# Side-chain changes in a minibinder against a YdcH family protein

The binder covers a helical surface of a YdcH family protein from an Alphaproteobacteria bacterium. Lysine and arginine crowd the middle of this surface, interspersed with leucine and isoleucine, while histidine and glutamate lie toward both ends. The starting design is a helical minibinder of 94 residues.

Target sequence, which may be one domain of the protein: MADTELKSSQNSRLQALRNRHTDLSNQIEEAHRSPSTTDFFLRQLKKQKLIVKEEIHRIRESGTATA

Starting design: SLAEEAAEMILSYLDSGESREEAGREVAMYTDDDELYLKARKVARLSASLSIKELLEGYIEILKEIAEKEKYPRDVREAKAIVRILEKRLESLQ

This is the structural model for those sequences.
């Protein structure tokens, strides 16, 4: 029971993180379409997306990496 | 340029004793591909075990794969530019 509730909470957070990752991917795509996008702005978006991806992997590894 | 700054950061991290793993994060920013992300993390986790030459070889290989898979010309160009700079450093170590 507690294990199932923990996984459900992690699934909700994981889904929120995946939604954020997709949203950042869309923002990066739009930034690529604009000739006025600075390298600095694009790098900041990529950095934010990497941070989200790292957290997704951290959660997946800690929640399922018992074996 | 951005590629020059990224390459300098990668090289600076590899020269550090405590921040070598950050070089892998610089590389991973250029791909959405989970396999290439995990490859970059794997090389980064070996930072204490591998020589700088071996680390450079690993990251260069990954960046070349990124350049082949990435759909944005700007990112492809940057990955290739970083490869060129890292290869120049690798040559100086031989």
């Amino acid at each position: 029971m507690a294990d199932t509730e923990l996984k459900s909470s992690q699934n909700s957070r994981l889904q929120a993180l995946r939604n954020r990752h997709t949203d950042l991917s869309n923002q990066i795509e739009e930034a690529h379409r604009s000739p006025s996008t600075t390298d600095f702005f694009l790098r900041q978006l990529k950095k934010q997306k990497l941070i989200v991806k790292e957290e997704i992997h951290r959660i997946r590894e800690s929640g399922t990496a018992t074996a | 340029s951005l590629a020059e700054e990224a390459a300098e950061m990668i090289l600076s991290y590899l020269d550090s004793g405590e921040s070598r793993e950050e070089a892998g994060r610089e590389v991973a920013m250029y791909t959405d591909d989970d396999e290439l992300y995990l490859k970059a993390r794997k090389v980064a986790r070996l930072s204490a075990s591998l020589s700088i030459k071996e680390l450079l070889e690993g990251y260069i290989e990954i960046l070349k794969e990124i350049a082949e898979k990435e759909k944005y010309p700007r990112d492809v160009r940057e990955a290739k530019a970083i490869v060129r700079i890292l290869e120049k450093r690798l040559e100086s170590l031989q």

All structures and binding effects are predictions from modelled interfaces, and none has been measured. Each variant is made from the running best and compared with it. Mutations are always in the binder, and target residues are identified as such.

## 1. M29R and R74V

Together, M29R and R74V are predicted to impair binding severely. In the starting design, Met29 of helix 2 rests against target Lys46, Lys47 and Leu50. Arg74 of helix 5 contacts target His32 and Leu42, hydrogen-bonds to the backbone of target Thr37 and forms a salt bridge with target Asp39.

The variant yields no reliable model of the complex, so its contacts cannot be read. An arginine among lysines may be repelled, and valine may be too short to replace Arg74, but the two effects cannot be separated.

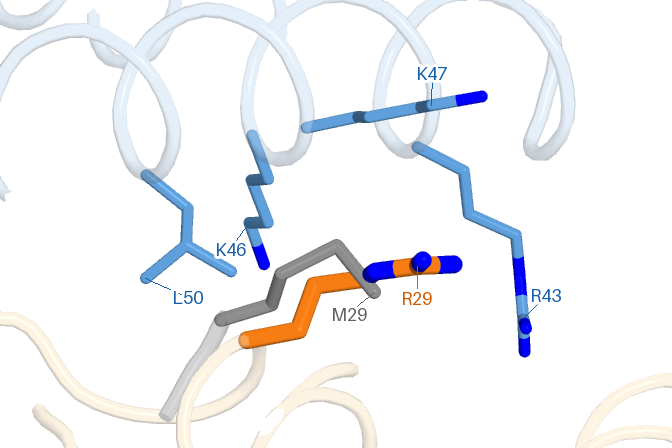
M29R near target Arg43, Lys46, Lys47 and Leu50, with the old side chain gray, the new one orange and target residues blue. Here and below, any dashes link polar atoms that lie close in one sampled model; only those that persist from model to model count as bonds in the text.

## 2. E26Q

E26Q leaves predicted binding essentially unchanged. The salt bridge from Glu26, in helix 2, to target Arg43 becomes a hydrogen bond from Gln26. The two side chains are of similar length, which suggests that reaching the arginine with a polar group matters more than carrying a charge. The starting design remains the running best.

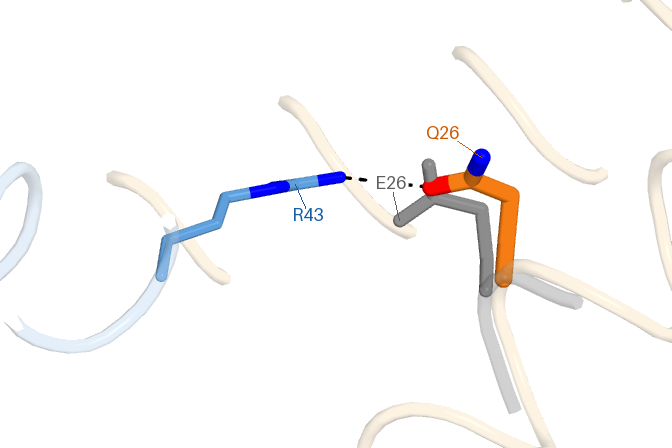
E26Q beside target Arg43.

## 3. L2F and R41L

The combination of L2F and R41L is expected to reduce affinity. Leu2, in helix 1, lies against target Asp39 and Arg43, whereas the more rigid Phe2 keeps only the Asp39 contact. In helix 3, Arg41 pairs with target Glu61, but the shorter, uncharged Leu41 finds no lasting partner. Either loss could account for the decline, and neither mutation is kept.

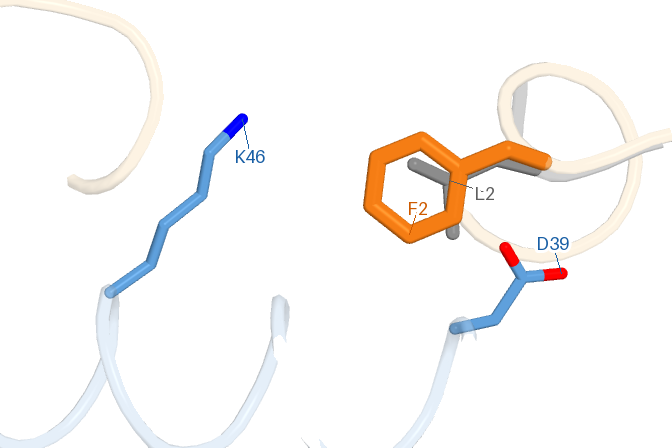
L2F with target Asp39 and Lys46, the old binder superimposed on the new pose.

## 4. S16N and Y72H

S16N with Y72H is predicted to be neutral. Position 16, in helix 1, makes no persistent contact with the target as either serine or asparagine. The loop residue Tyr72 sits against target Glu29 and His32; histidine preserves the His32 contact and hydrogen-bonds to Glu29. This edge of the interface appears to accept either polar ring, and the running best stays the same.

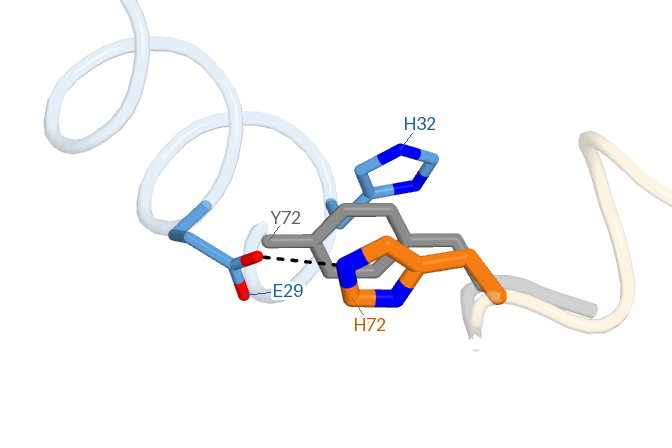
Y72H next to target Glu29 and His32.

## 5. M9R and D33S

Predicted binding is improved by M9R and D33S. Met9, in helix 1, only grazes target Arg43, while Arg9 lies against it despite their shared positive charge. In the loop before helix 3, Asp33 has no consistent partner, and Ser33 just brushes target Lys53.

These contacts do not readily explain the gain. Arginines can stack, and removing the charge between binder Asp32 and Asp34 might ease local repulsion, but neither idea is tested separately. Both mutations enter the running best.

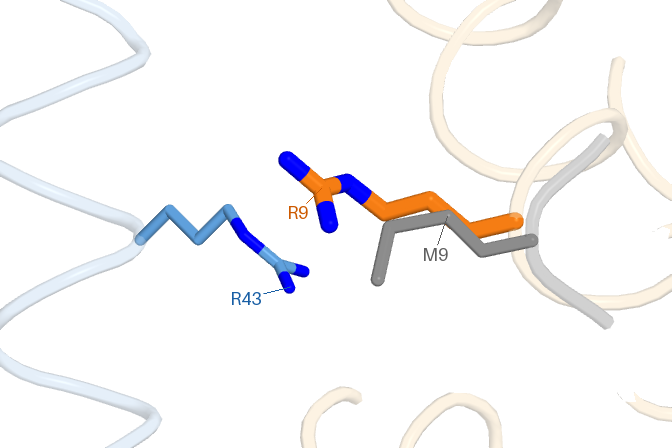
M9R alongside target Arg43.

## 6. R74F

R74F is expected to enhance affinity and is carried forward. Phe74 retains the contact with target His32 but gives up the arginine's contact with target Leu42 and its salt bridge to target Asp39. Elsewhere, binder Leu2 gains a backbone hydrogen bond to target Asp39, binder Asp34 contacts and hydrogen-bonds to target His57, and binder Tyr72 loses touch with His32.

An aromatic ring is a plausible partner for histidine, and an exposed salt bridge often contributes little. The distant changes suggest that a shift in the binder's seating may also help.

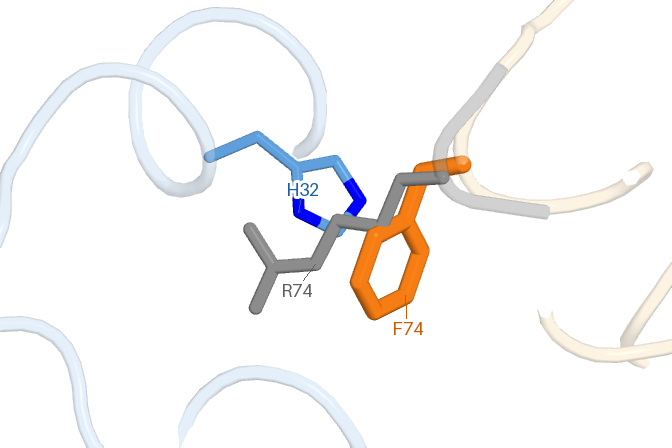
R74F at target His32, with the old binder overlaid on the new pose.

## 7. M29E

M29E is predicted to be strongly deleterious. In the running best, Met29 spans target Arg43, Lys46, Lys47 and Leu50; Glu29 touches only Lys47. Binder Leu2 also loses its backbone hydrogen bond, and binder Arg9 leaves Arg43.

An acid might seem suited to such basic surroundings, yet no salt bridge appears. The likely reason is that this site presents leucine and the hydrocarbon stems of lysine and arginine, which suit a flexible, nonpolar side chain. Met29 is retained.

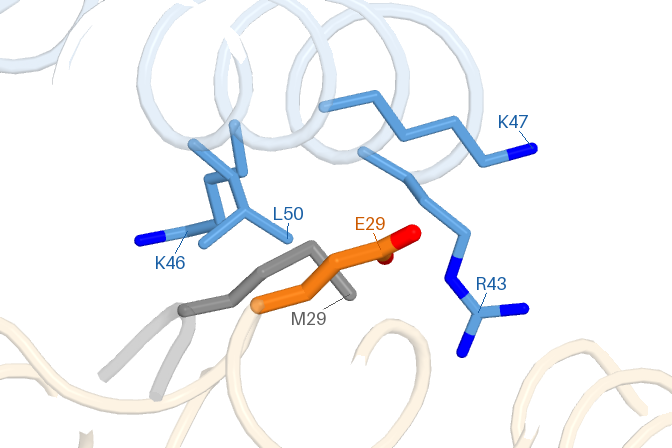
M29E among target Arg43, Lys46, Lys47 and Leu50.

## 8. E5Y and R25E

With E5Y and R25E, predicted binding is greatly reduced. In helix 1, Tyr5 settles against target Arg43, which Glu5 scarcely reaches. In helix 2, Glu25 keeps the contact that Arg25 makes with target Leu50, but the salt bridge to target Glu54 gives way to neighboring negative charges. Binder Arg9 also moves off Arg43 and comes near the like-charged target Lys47.

Charge reversal at position 25 is the more obvious liability, although it is not isolated. Both mutations are discarded.

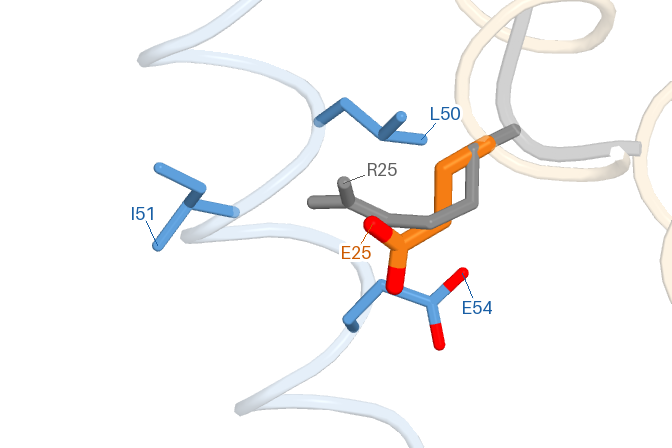
R25E with target Leu50, Ile51 and Glu54.

## 9. Y37N and F74M

Pairing Y37N with F74M is expected to reduce affinity sharply. Tyr37, in helix 3, covers target Leu50, Lys53, Glu54 and His57. The smaller Asn37 contacts and hydrogen-bonds to Lys53 alone, and binder Asp34 loses its hold on His57. Met74 still touches target His32, as phenylalanine does.

A hydrogen bond probably cannot replace the broad coverage of the ring at position 37, though losing the ring at position 74 may contribute. The running best is unchanged.

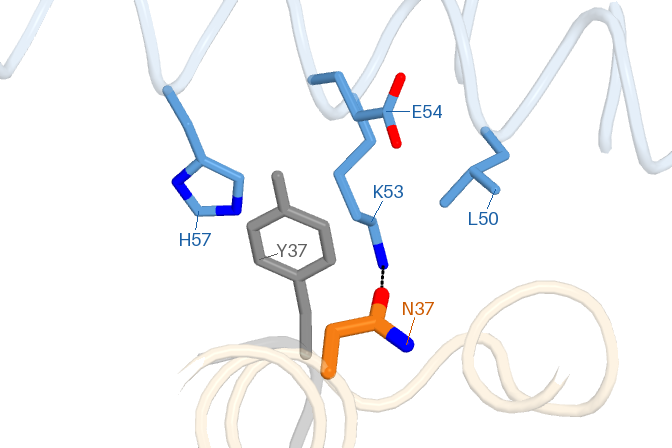
Y37N facing target Leu50, Lys53, Glu54 and His57.

## 10. S1P and E5I

S1P and E5I together have no appreciable effect on predicted binding. The N-terminal residue only skims target Asp39, whether serine or proline. Ile5 lies against target Asp39 and Arg43, making fuller contact than Glu5. Extra nonpolar contact with these charged residues seems to offer little, and the pair is not adopted.

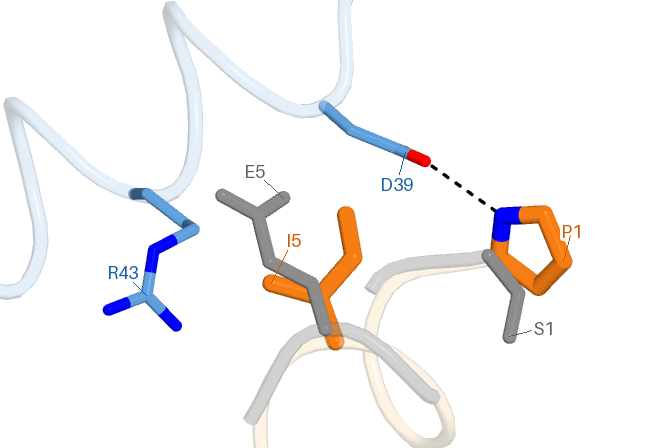
E5I and S1P near target Asp39 and Arg43.

## 11. Y30F and Y37F

Y30F with Y37F is predicted to improve binding, and the variant becomes the running best. Each mutation removes a hydroxyl group from a ring. In helix 2, Phe30 rests on target Lys46, which Tyr30 hardly touches. Phe37 covers the same target residues as the tyrosine: Leu50, Lys53, Glu54 and His57.

Elsewhere, binder Leu2 trades its backbone hydrogen bond for contact with target Leu42, Tyr72 hydrogen-bonds to target Glu29, and Phe74 reaches target Ile28. Closer nonpolar packing may underlie the gain, but this variant alone cannot assign it to either mutation.

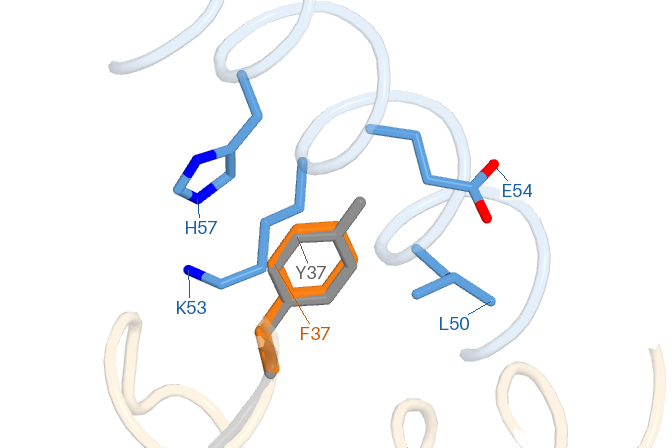
Y37F against target Leu50, Lys53, Glu54 and His57.

## 12. F74Y

Predicted binding is about the same after F74Y. Both rings contact target Ile28, Glu29 and His32, and the hydroxyl adds no new interaction. The ring itself therefore appears to be the useful feature. Phe74 stays in the running best.

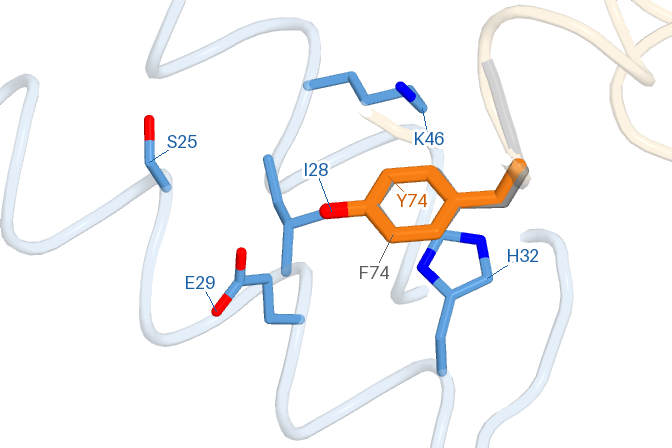
F74Y with target Ser25, Ile28, Glu29, His32 and Lys46.

## 13. R25V and L38S

A large loss of affinity is predicted for R25V with L38S. Beforehand, Arg25 lies along target Leu50 and pairs with target Glu54, while Leu38, in helix 3, touches target His57. No dependable pose emerges for the variant. Shortening both side chains plausibly removes support from this end of the interface, but their separate contributions are unknown. Neither change is kept.

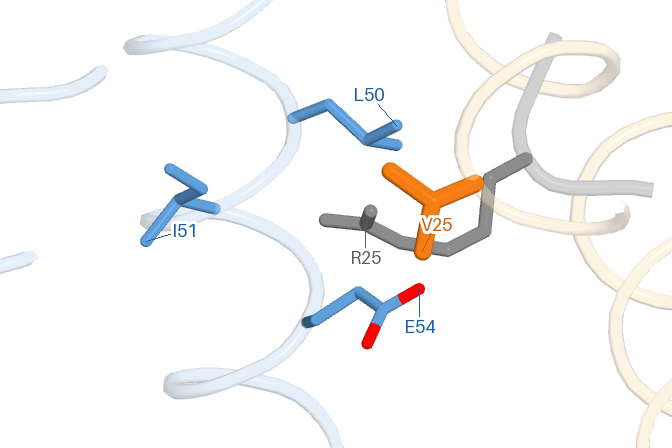
R25V near target Leu50, Ile51 and Glu54.

## 14. E26D

E26D is predicted to impair binding substantially and is dropped. Glu26 forms a salt bridge with target Arg43, whereas Asp26, shorter by one methylene group, makes no stable contact with the target. The interface also rearranges: binder Met29 loses target Leu50, and binder Phe74 shifts from target Ile28 toward Leu42 and Lys46.

Set beside the neutral prediction for E26Q, this suggests that position 26 depends on reach more than on charge.

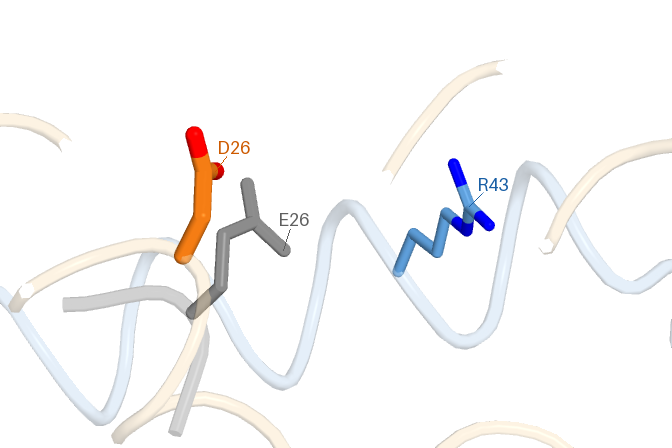
E26D beside target Arg43.

## 15. S33A and D34E

S33A combined with D34E greatly reduces predicted binding. Ala33, like serine, makes only marginal contact with target Lys53. Asp34, in helix 3, forms salt bridges with target Lys53 and Arg60, and both touches and hydrogen-bonds to target His57. Glu34 keeps the Lys53 bridge and the hydrogen bond but loses Arg60 and the close fit against His57. Binder Phe30 also leaves target Lys46.

The longer acid may fit this cluster poorly, although the serine could matter for the shape of the loop. The running best keeps both Ser33 and Asp34.

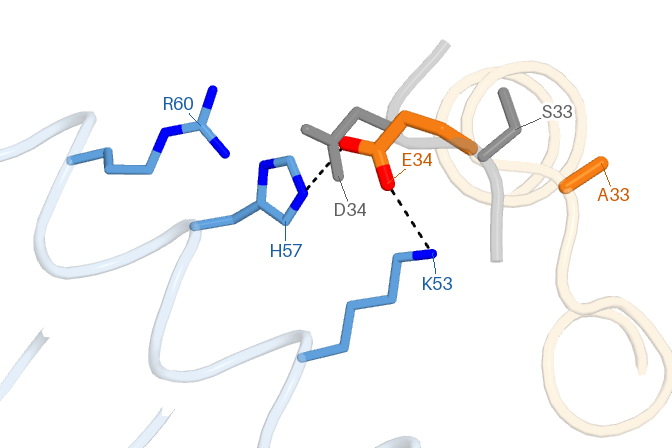
D34E and S33A with target Lys53, His57 and Arg60.

## 16. F37Y

Restoring tyrosine through F37Y is predicted to be neutral, so Phe37 remains. Either ring covers target Leu50, Lys53, Glu54 and His57. Because this variant retains Phe30, it suggests that the predicted gain in variant 11 comes mainly from Y30F.

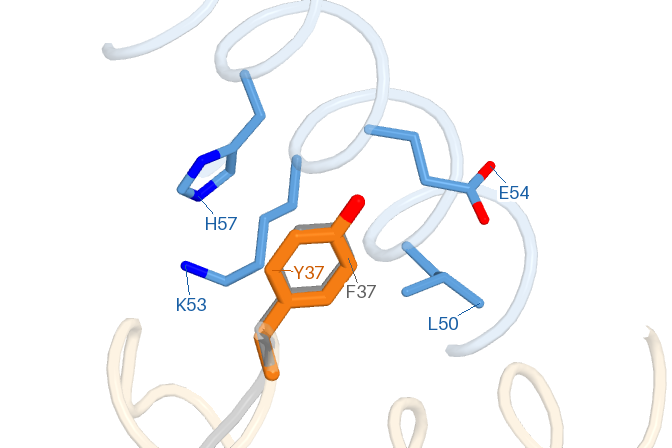
F37Y against target Leu50, Lys53, Glu54 and His57.

## 17. R25M and F37H

R25M and F37H are together expected to reduce affinity markedly. Met25 touches target Leu50 and Glu54 but cannot form the arginine's salt bridge. His37 keeps target Leu50 and Lys53 and hydrogen-bonds to Glu54, yet no longer reaches target His57. Binder Arg41 picks up a salt bridge to Glu54, while binder Met29 loses Leu50.

The new polar contacts apparently fail to make up for the lost arginine, the smaller ring or both. The pair is not carried forward.

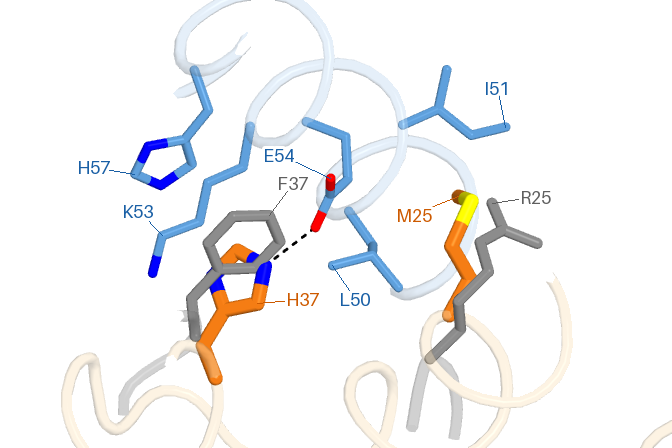
F37H and R25M with target Leu50, Ile51, Lys53, Glu54 and His57.

## 18. A28L and R41Y

The pair A28L and R41Y is predicted to be highly deleterious and is not kept. In helix 2, Leu28 presses against target Leu50, which Ala28 only just reaches. Tyr41 contacts target His57 and replaces the arginine's salt bridge to target Glu61 with a hydrogen bond, while binder Arg45 forms a bridge to Glu61.

Meanwhile, binder Leu2, Arg9 and Met29 lose contact with target Leu42, Arg43 and Leu50, respectively. The added bulk may displace established contacts, but neither mutation can be singled out.

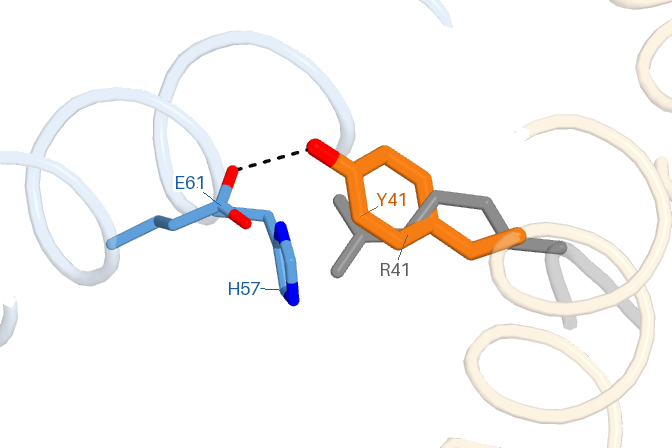
R41Y near target His57 and Glu61.

## The final design

The best design overall is variant 11, carrying M9R, Y30F, D33S, Y37F and R74F. Its interface is modelled with confidence, and its predicted binding is greatly improved over the start.

Final sequence: SLAEEAAERILSYLDSGESREEAGREVAMFTDSDELFLKARKVARLSASLSIKELLEGYIEILKEIAEKEKYPFDVREAKAIVRILEKRLESLQ

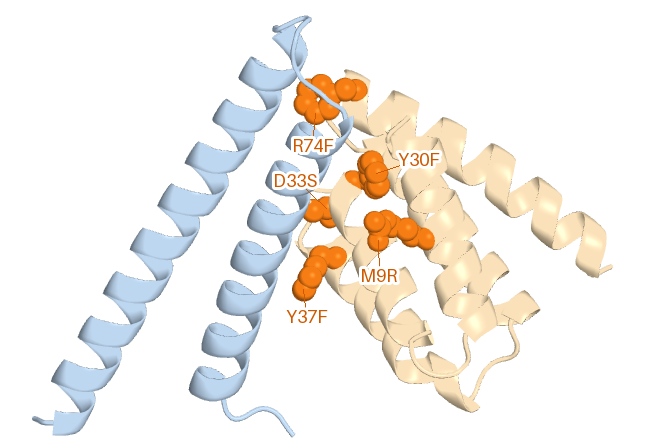
The final complex, with the target pale blue, the binder pale orange and side chains that differ from the start as orange spheres.

## What the target wants from a binder

The predictions favor a nonpolar center, even on this highly charged surface. Binder Met29 and Phe30 cover the target patch formed by Arg43, Lys46, Lys47 and Leu50. Phenylalanine or tyrosine serves at binder position 37, across target Leu50, Lys53, Glu54 and His57, and at position 74, against target Ile28, Glu29 and His32.

Around this center, they favor polar side chains of the right length. Binder position 26 takes glutamate or glutamine to reach target Arg43. The best design also pairs binder Arg25 with target Glu54, Asp34 with target Lys53 and Arg60, and Arg41 with target Glu61, and keeps Leu2 and Leu38 at the edges. Support for these positions is less direct because they are changed only in combination, as are the retained Arg9 and Ser33. Binder Asp32 and Asp75 pair with target Lys49 and Lys46 but are never varied.

The clearest changes to avoid are glutamate at binder position 29 and aspartate at position 26. Paired mutations also argue against replacing Arg25, lengthening Asp34, putting a smaller polar residue at position 37 or adding bulk at positions 28 and 41 together.